Client: A serine on one of the target's helices hydrogen-bonds to the backbone of my nanobody's CDR1 loop. The target is a type II toxin-antitoxin system RelE/ParE family toxin from Verrucomicrobiota.

The target sequence is MIRVLLSERIKKTAGKLPPDVREKASQAIADVGPAFGDPHQHRGLGLRKLARRSYEVRVHLQWRVVFIYDGKTLIAYDVMNHDEVLLWLRGQRK

The starting nanobody is QVQLVESGGGLVQAGGSLRLSCAASGIFFVLETMAWYRQDPGKQRALVARINPDGSTNYDDSVKGRFTISRDNAKNTVHLQMNSLKPEDTAVYYCNARDVSTGKDYWGQGTQVTVSS

What surrounds that serine?

Consultant: All structures and binding changes here are computed, not measured in a lab. Numbering runs sequentially along each chain, with no antibody scheme. The serine is the target's Ser26, bonded to the backbone of the binder's Phe29 and Val30. Beside it, the binder's Phe28 nestles among the target's Ile10, Ala14, Leu17, Arg22, Ala25, Ile29 and Val79.

Client: Would Asp99→Asn + Tyr106→Leu hurt the binder's grip on the target?

Consultant: No, the predicted grip improves, making this the best design so far. Both mutations are in CDR3. Position 99 has no lasting target contact either way. Tyr106 grazes the target's Arg22, while the smaller leucine loses that touch, and the binder's framework Val2 now meets the target's Pro19. This mutant alone cannot say which mutation helps.

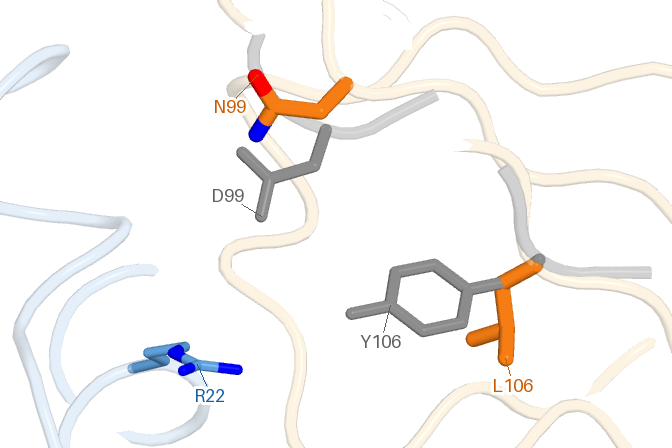
Tyr106→Leu and Asp99→Asn with the target's Arg22, old side chains in gray, new ones in orange and target residues in blue. These views use one predicted model apiece and draw its polar contacts as dashes; the discussion ignores those that don't recur across predictions.

Client: Is the reversal, Asn99→Asp, going to bind the target worse?

Consultant: No, it is predicted to bind better, and it is kept. Neither residue holds a target contact, so the contacts don't explain the gain. Tyr106→Leu is now the only difference from the start, so it helps by itself.

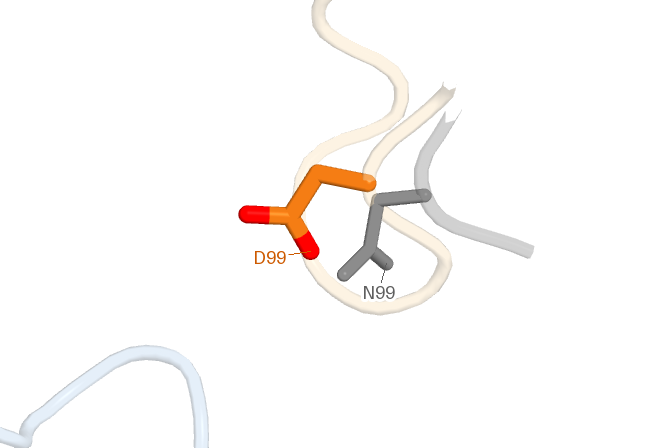
Asn99→Asp, with no target residue near enough to draw.

Client: Tell me plainly whether Thr102→Asp helps or harms binding.

Consultant: It harms predicted binding badly and is dropped. This CDR3 threonine has no stable target contact, yet with a negative charge there the binder finds no reliable placement. No lost contact accounts for that.

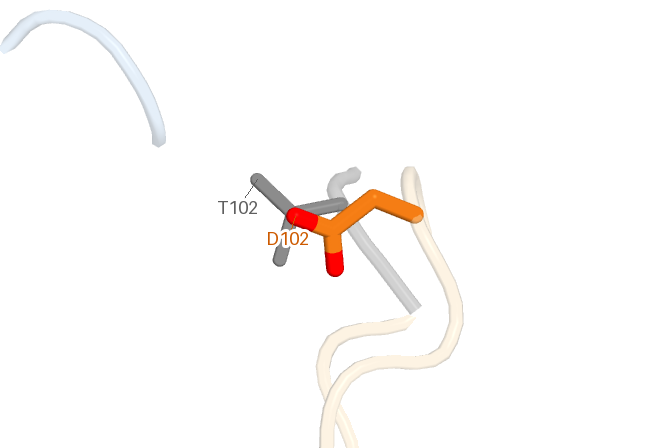
Thr102→Asp laid onto the earlier pose, with no target residue near enough to draw.

Client: Does Leu31→Phe reduce the binder's affinity?

Consultant: Yes, computed affinity falls sharply, so leucine stays. In CDR1, Leu31 rests on the target's Leu6 and Lys11. The phenylalanine version docks differently, its ring touching the target's Leu6, Ile10, Ala14, Arg22, Ser26 and Ile29. That is largely Phe28's pocket, so the two rings may compete for it.

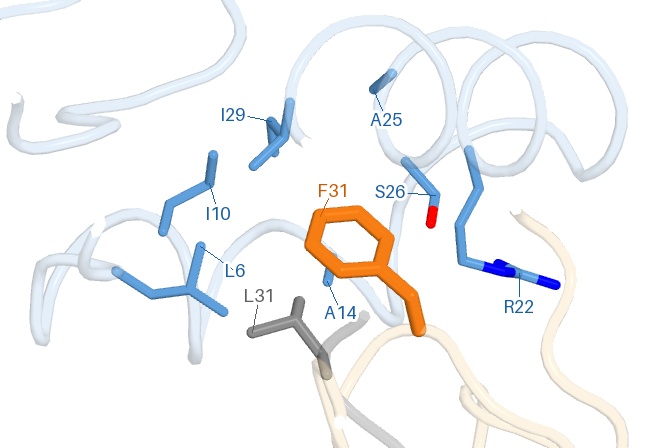
Leu31→Phe with the target's Leu6, Ile10, Ala14, Arg22, Ala25, Ser26 and Ile29.

Client: Is Ser101→Glu expected to increase affinity?

Consultant: No, a large decrease is expected, and it is discarded. Ser101 in CDR3 brushes the target's Lys11 and Gly15. Glutamate could in principle pair with that lysine, but no convincing complex forms. Perhaps the longer, charged side chain lacks room.

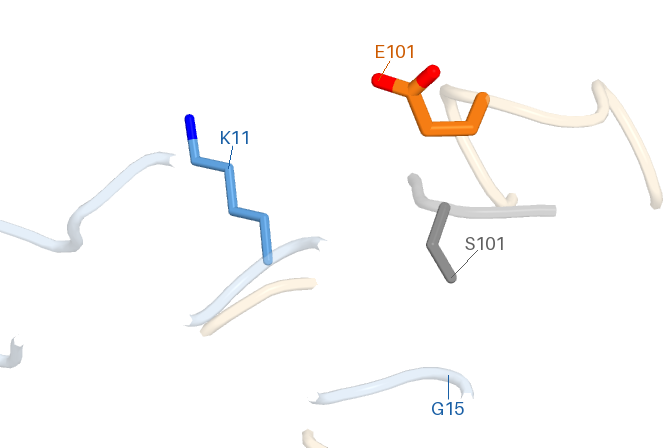
Ser101→Glu laid onto the earlier pose, with the target's Lys11 and Gly15.

Client: Would Phe28→Tyr weaken the binder's hold?

Consultant: Yes, the modelled hold is far weaker, so phenylalanine stays. Its ring fills the mostly nonpolar pocket around the target's Ile10, Ala14, Ala25 and Ile29. Tyrosine adds only a hydroxyl, yet the docking becomes uncertain. The pocket probably offers that group neither space nor a partner.

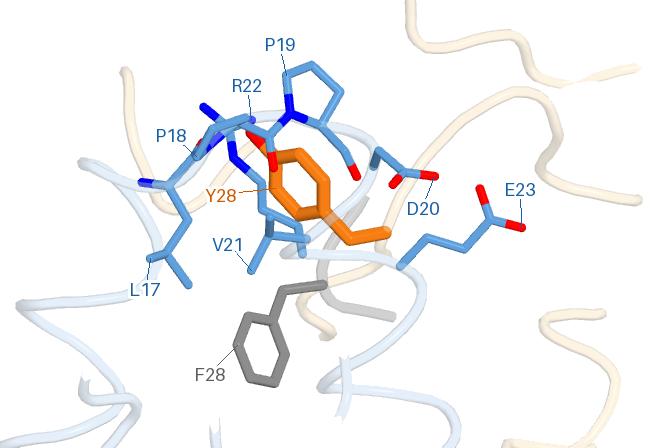
Phe28→Tyr laid onto the earlier pose, with the target's Leu17 through Glu23.

Client: Is Phe28→Gln going to bind worse?

Consultant: Yes, far worse in the prediction, and it is set aside. The ring's pocket contacts give way to no dependable pose at all. A flexible, polar amide is likely a poor substitute for a flat hydrophobic surface.

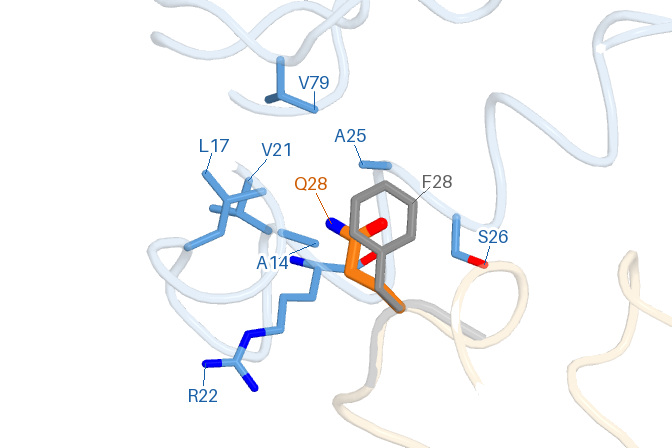
Phe28→Gln laid onto the earlier pose, with target residues including Ala14, Leu17, Ala25 and Val79.

Client: Does Leu31→Phe + Glu32→Thr + Thr102→Asp help or harm?

Consultant: It greatly harms predicted binding and is not kept. Of the original residues only Leu31 steadily touches the target, at Leu6 and Lys11, and the mutant has no trustworthy placement. Phe31 and Asp102 each fare badly alone, so this says little about Thr32 in CDR1.

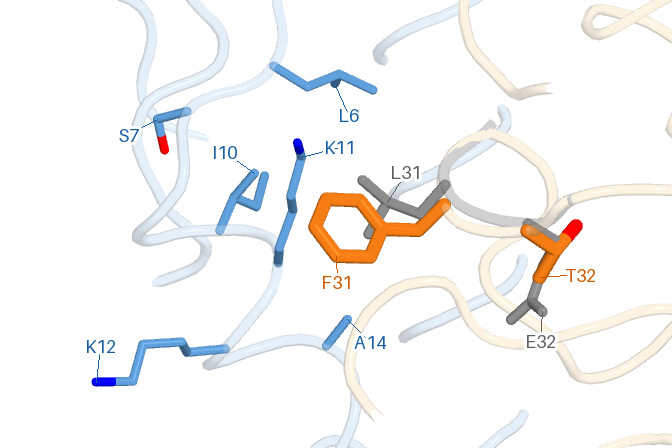
Leu31→Phe and Glu32→Thr laid onto the earlier pose, with target residues including Leu6, Ile10 and Lys11.

Client: Does Ile27→Tyr lower affinity?

Consultant: Yes, computed affinity drops steeply, so isoleucine remains. It only skims the target's Arg22, Glu23 and Ser26, but with tyrosine the binder fails to settle convincingly. The bulky ring may disturb the CDR1 stretch that presents Phe28.

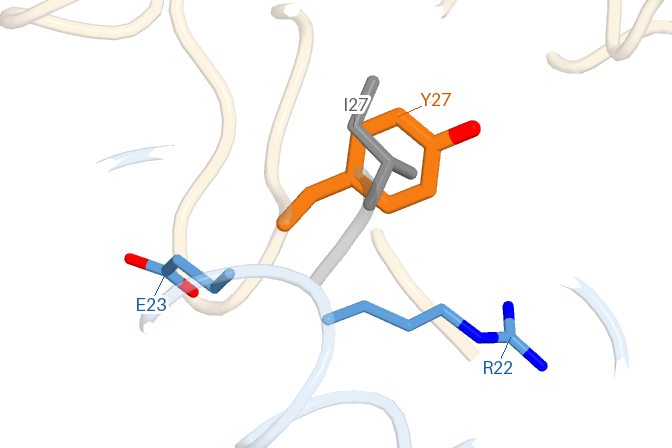
Ile27→Tyr laid onto the earlier pose, with the target's Arg22 and Glu23.

Client: Is Leu31→Phe + Val100→Gly expected to raise affinity?

Consultant: No, a decrease is expected, and the best design so far stands. Here Phe31 keeps leucine's partners, the target's Leu6 and Lys11, so removing the CDR3 valine may help accommodate the ring. Neither residue at 100 has a lasting target contact. The binder's Gly26 gains a backbone hydrogen bond to the target's Arg22, but Phe28 loses the target's Leu17 and Val79, and Val30 loses the target's Ile29.

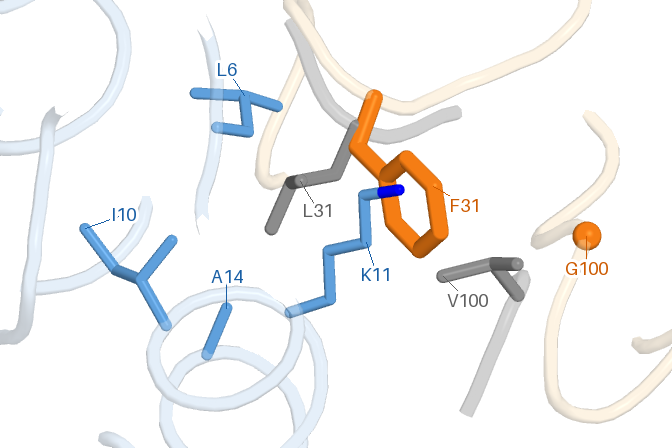
Leu31→Phe and Val100→Gly with the target's Leu6, Ile10, Lys11 and Ala14.

Client: Would Leu31→Phe + Thr102→Asp hurt the grip?

Consultant: Yes, the predicted grip weakens severely, and the pair is dropped. Leucine's contacts with the target's Leu6 and Lys11 give way to an unresolved pose. Each mutation is unfavorable alone, and neither rescues the other.

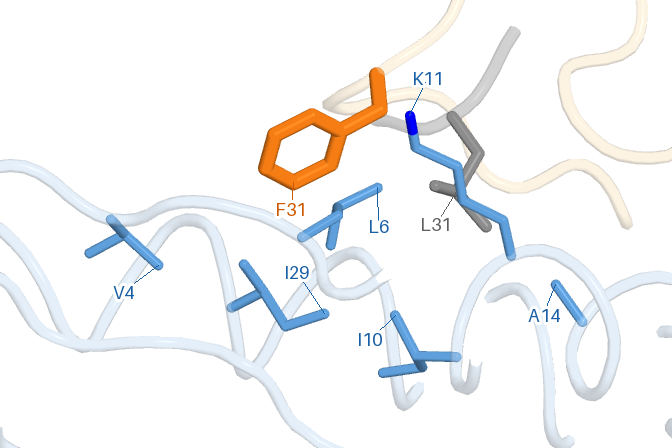
Leu31→Phe with target residues including Val4, Leu6, Ile10 and Lys11.

Client: Is Leu31→Phe + Glu32→Thr + Val100→Gly going to bind worse?

Consultant: No, it is predicted to bind better, and all three carry forward. Phe31 lies on the target's Leu6 and Lys11. Again the binder's Gly26 gains its bond to the target's Arg22 and Phe28 loses Leu17 and Val79, but now Val30 retains the target's Ile29. Only Glu32→Thr separates this from the Phe31 and Gly100 pair, so it makes the difference in this setting. Positions 32 and 100 have no steady target contact before or after, which suggests an indirect effect on loop shape or charge.

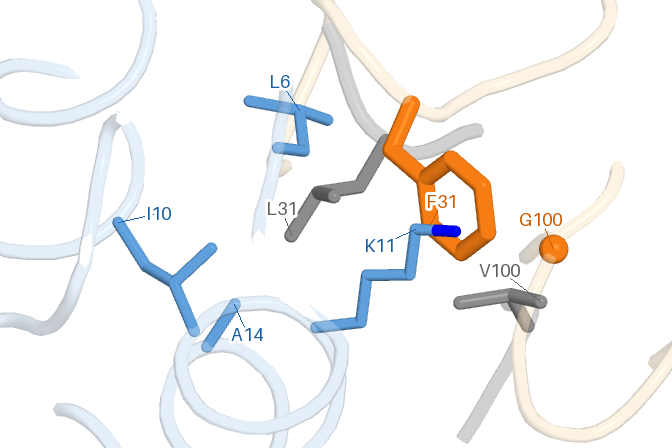
Leu31→Phe and Val100→Gly with the target's Leu6, Ile10, Lys11 and Ala14.

Client: Tell me plainly whether Phe31→His helps or harms.

Consultant: It harms modelled binding heavily, so phenylalanine stays. The binder shifts, and histidine leaves the target's Leu6 and Lys11 to graze its Thr13 and Asp78. A smaller, more polar ring probably suits the leucine and the lysine's hydrocarbon stem less well.

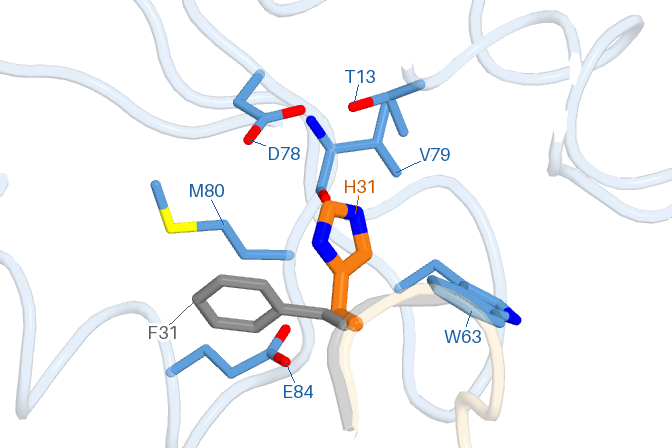
Phe31→His, the old binder laid onto the new pose, with target residues including Thr13 and Asp78.

Client: Does Gly26→Asn reduce affinity?

Consultant: Yes, predicted affinity falls a long way, and glycine stays. In CDR1, its backbone bonds to the target's Arg22 and Glu23. Asparagine keeps only the Glu23 bond and leans on the target's Pro19, which the binder's Val2 loses. A new hydrogen bond from framework Asn76 to the target's Glu23 does not compensate.

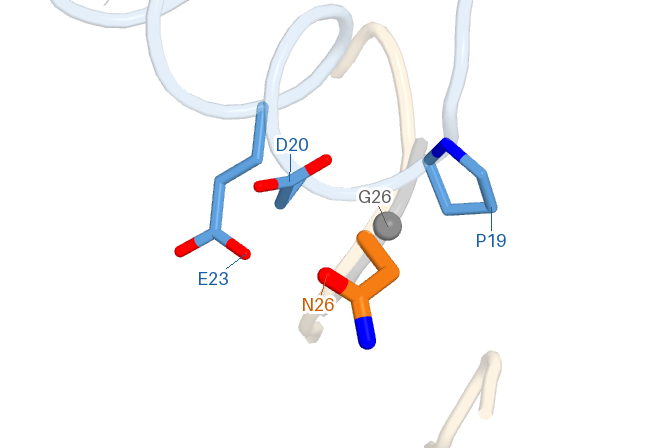
Gly26→Asn with the target's Pro19, Asp20 and Glu23.

Client: Is Gly26→Glu expected to increase affinity?

Consultant: No, a large loss is expected, and it is discarded. Glutamate likewise keeps the backbone bond to the target's Glu23, loses the one to Arg22 and takes Pro19 from the binder's Val2. With neutral and charged residues behaving alike, simply having a side chain looks like the trouble.

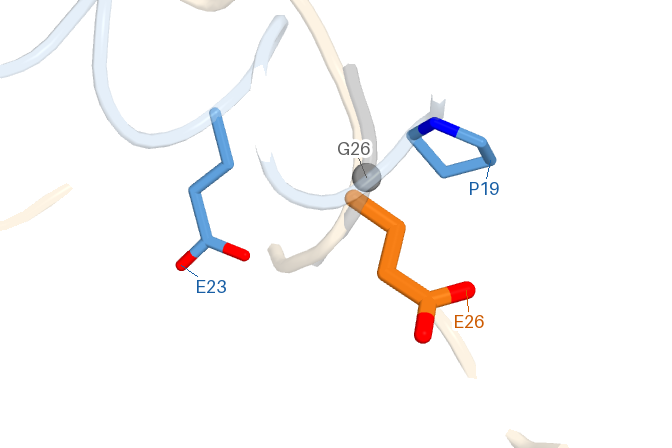
Gly26→Glu with the target's Pro19 and Glu23.

Client: Would Phe31→Tyr hurt the binder's hold?

Consultant: No, the computed hold improves, and this becomes the best design so far. Tyrosine keeps the same partners, the target's Leu6 and Lys11. Its hydroxyl may suit a partly exposed spot while the ring preserves the packing, though no new contact explains the gain.

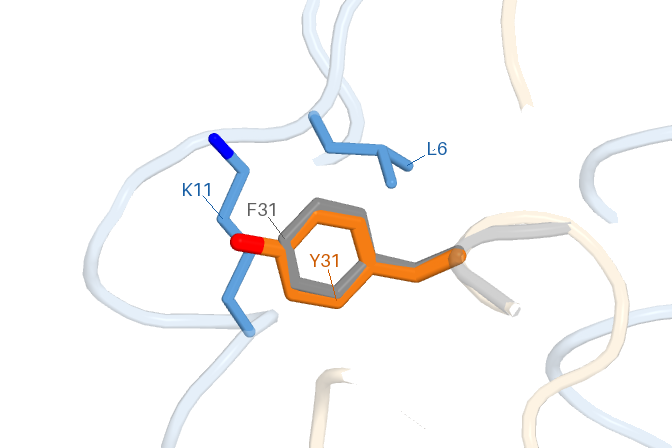
Phe31→Tyr with the target's Leu6 and Lys11.

Client: Is Gly26→Ile going to bind worse?

Consultant: Yes, much worse by prediction, so it is not adopted. Glycine's backbone bonds to the target's Arg22 and Glu23 give way to no credible docking. As with asparagine and glutamate, a side chain probably obstructs the close approach or backbone shape that glycine allows.

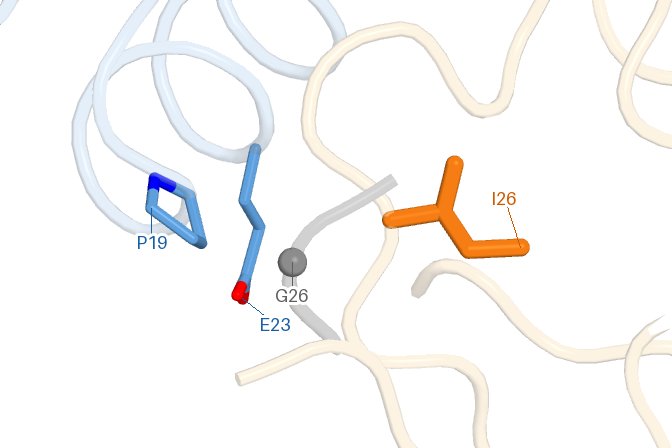
Gly26→Ile laid onto the earlier pose, with the target's Pro19 and Glu23.

Client: Does Phe28→Leu + Val30→Thr + Tyr31→Val help or harm?

Consultant: It harms predicted binding greatly and is dropped. The binder shifts, and Leu28 gains the target's Leu6 but loses Arg22, Ala25 and Ile29. Val30 touches the target's Leu6, Ser26, Ile29 and Ala30, whereas threonine keeps only Ser26, without the backbone bond. Val31 trades the target's Lys11 for Ile29 and Ala30. The binder's Gly26 bonds and Val2 contact vanish too.

In exchange, the binder's Ser101 bonds to the target's Glu8, and Asp99 forms a salt bridge with Lys11 while sitting near the like-charged Glu8. Reduced hydrophobic packing may explain the loss, but no single mutation can be blamed.

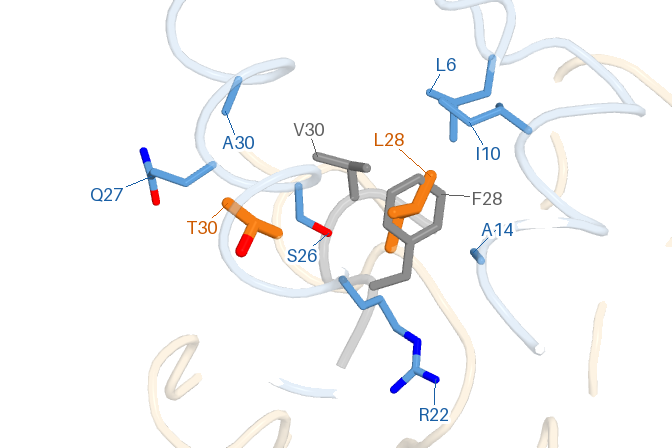
Phe28→Leu and Val30→Thr with target residues including Leu6, Ile10, Ala14, Ser26 and Ala30.

Client: Does Phe28→Gly reduce affinity?

Consultant: Yes, modelled affinity plunges, and phenylalanine stays. Glycine removes the ring that touches the target's Ile10, Ala14, Arg22, Ala25, Ser26 and Ile29, and no reliable pose remains. Together with tyrosine and glutamine, it suggests that the pocket needs a snug, nonpolar filling.

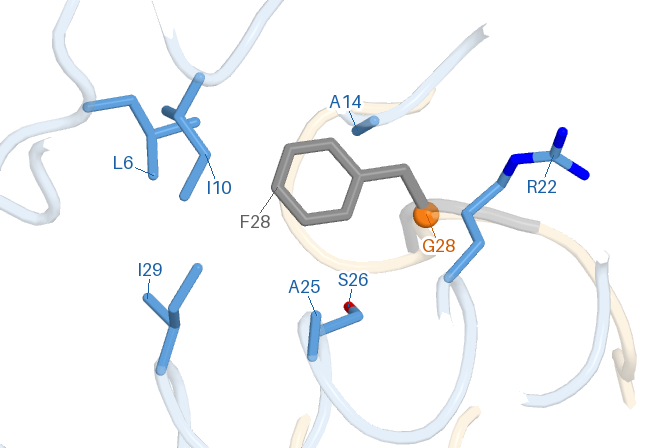
Phe28→Gly laid onto the earlier pose, with target residues including Ile10, Ala14, Ala25 and Ile29.

Client: Which design is best overall?

Consultant: The one carrying Leu31→Tyr + Glu32→Thr + Val100→Gly + Tyr106→Leu. It is predicted to bind far better than the start, with a confidently modelled interface.

Its sequence is QVQLVESGGGLVQAGGSLRLSCAASGIFFVYTTMAWYRQDPGKQRALVARINPDGSTNYDDSVKGRFTISRDNAKNTVHLQMNSLKPEDTAVYYCNARDGSTGKDLWGQGTQVTVSS

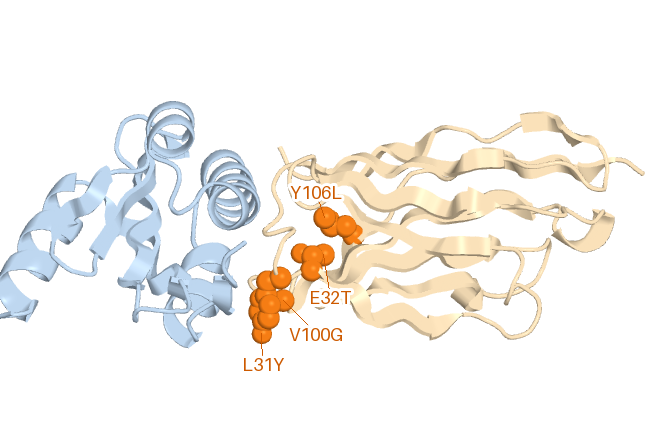
The whole final complex, target in pale blue and binder in pale orange, with side chains that differ from the start as orange spheres.

Client: So what does this target want from a binder?

Consultant: The predictions favor an interface carried by CDR1. They favor phenylalanine at 28 in the pocket between the target's helices, and glycine at 26, its backbone bonded to the target's Arg22 and Glu23. The backbone at 29 and 30 holds the target's Ser26, with nonpolar Val30 against its Leu6, Ile29 and Ala30. Tyrosine at 31 covers the target's Leu6 and Lys11, in the company of Thr32 and Gly100.

Around the rim, the binder's Val2 meets the target's Pro19, Ala74 and Asn76 meet its Gln27, and the small, neutral Ser101 and Thr102 meet its Ala14 and Gly15. Away from direct contact, leucine is preferred to tyrosine at 106 and aspartate to asparagine at 99.

The predictions argue against adding a side chain at 26, tyrosine at 27, replacing Phe28, histidine at 31, phenylalanine at 31 without its supporting mutations, and acidic residues at 101 or 102.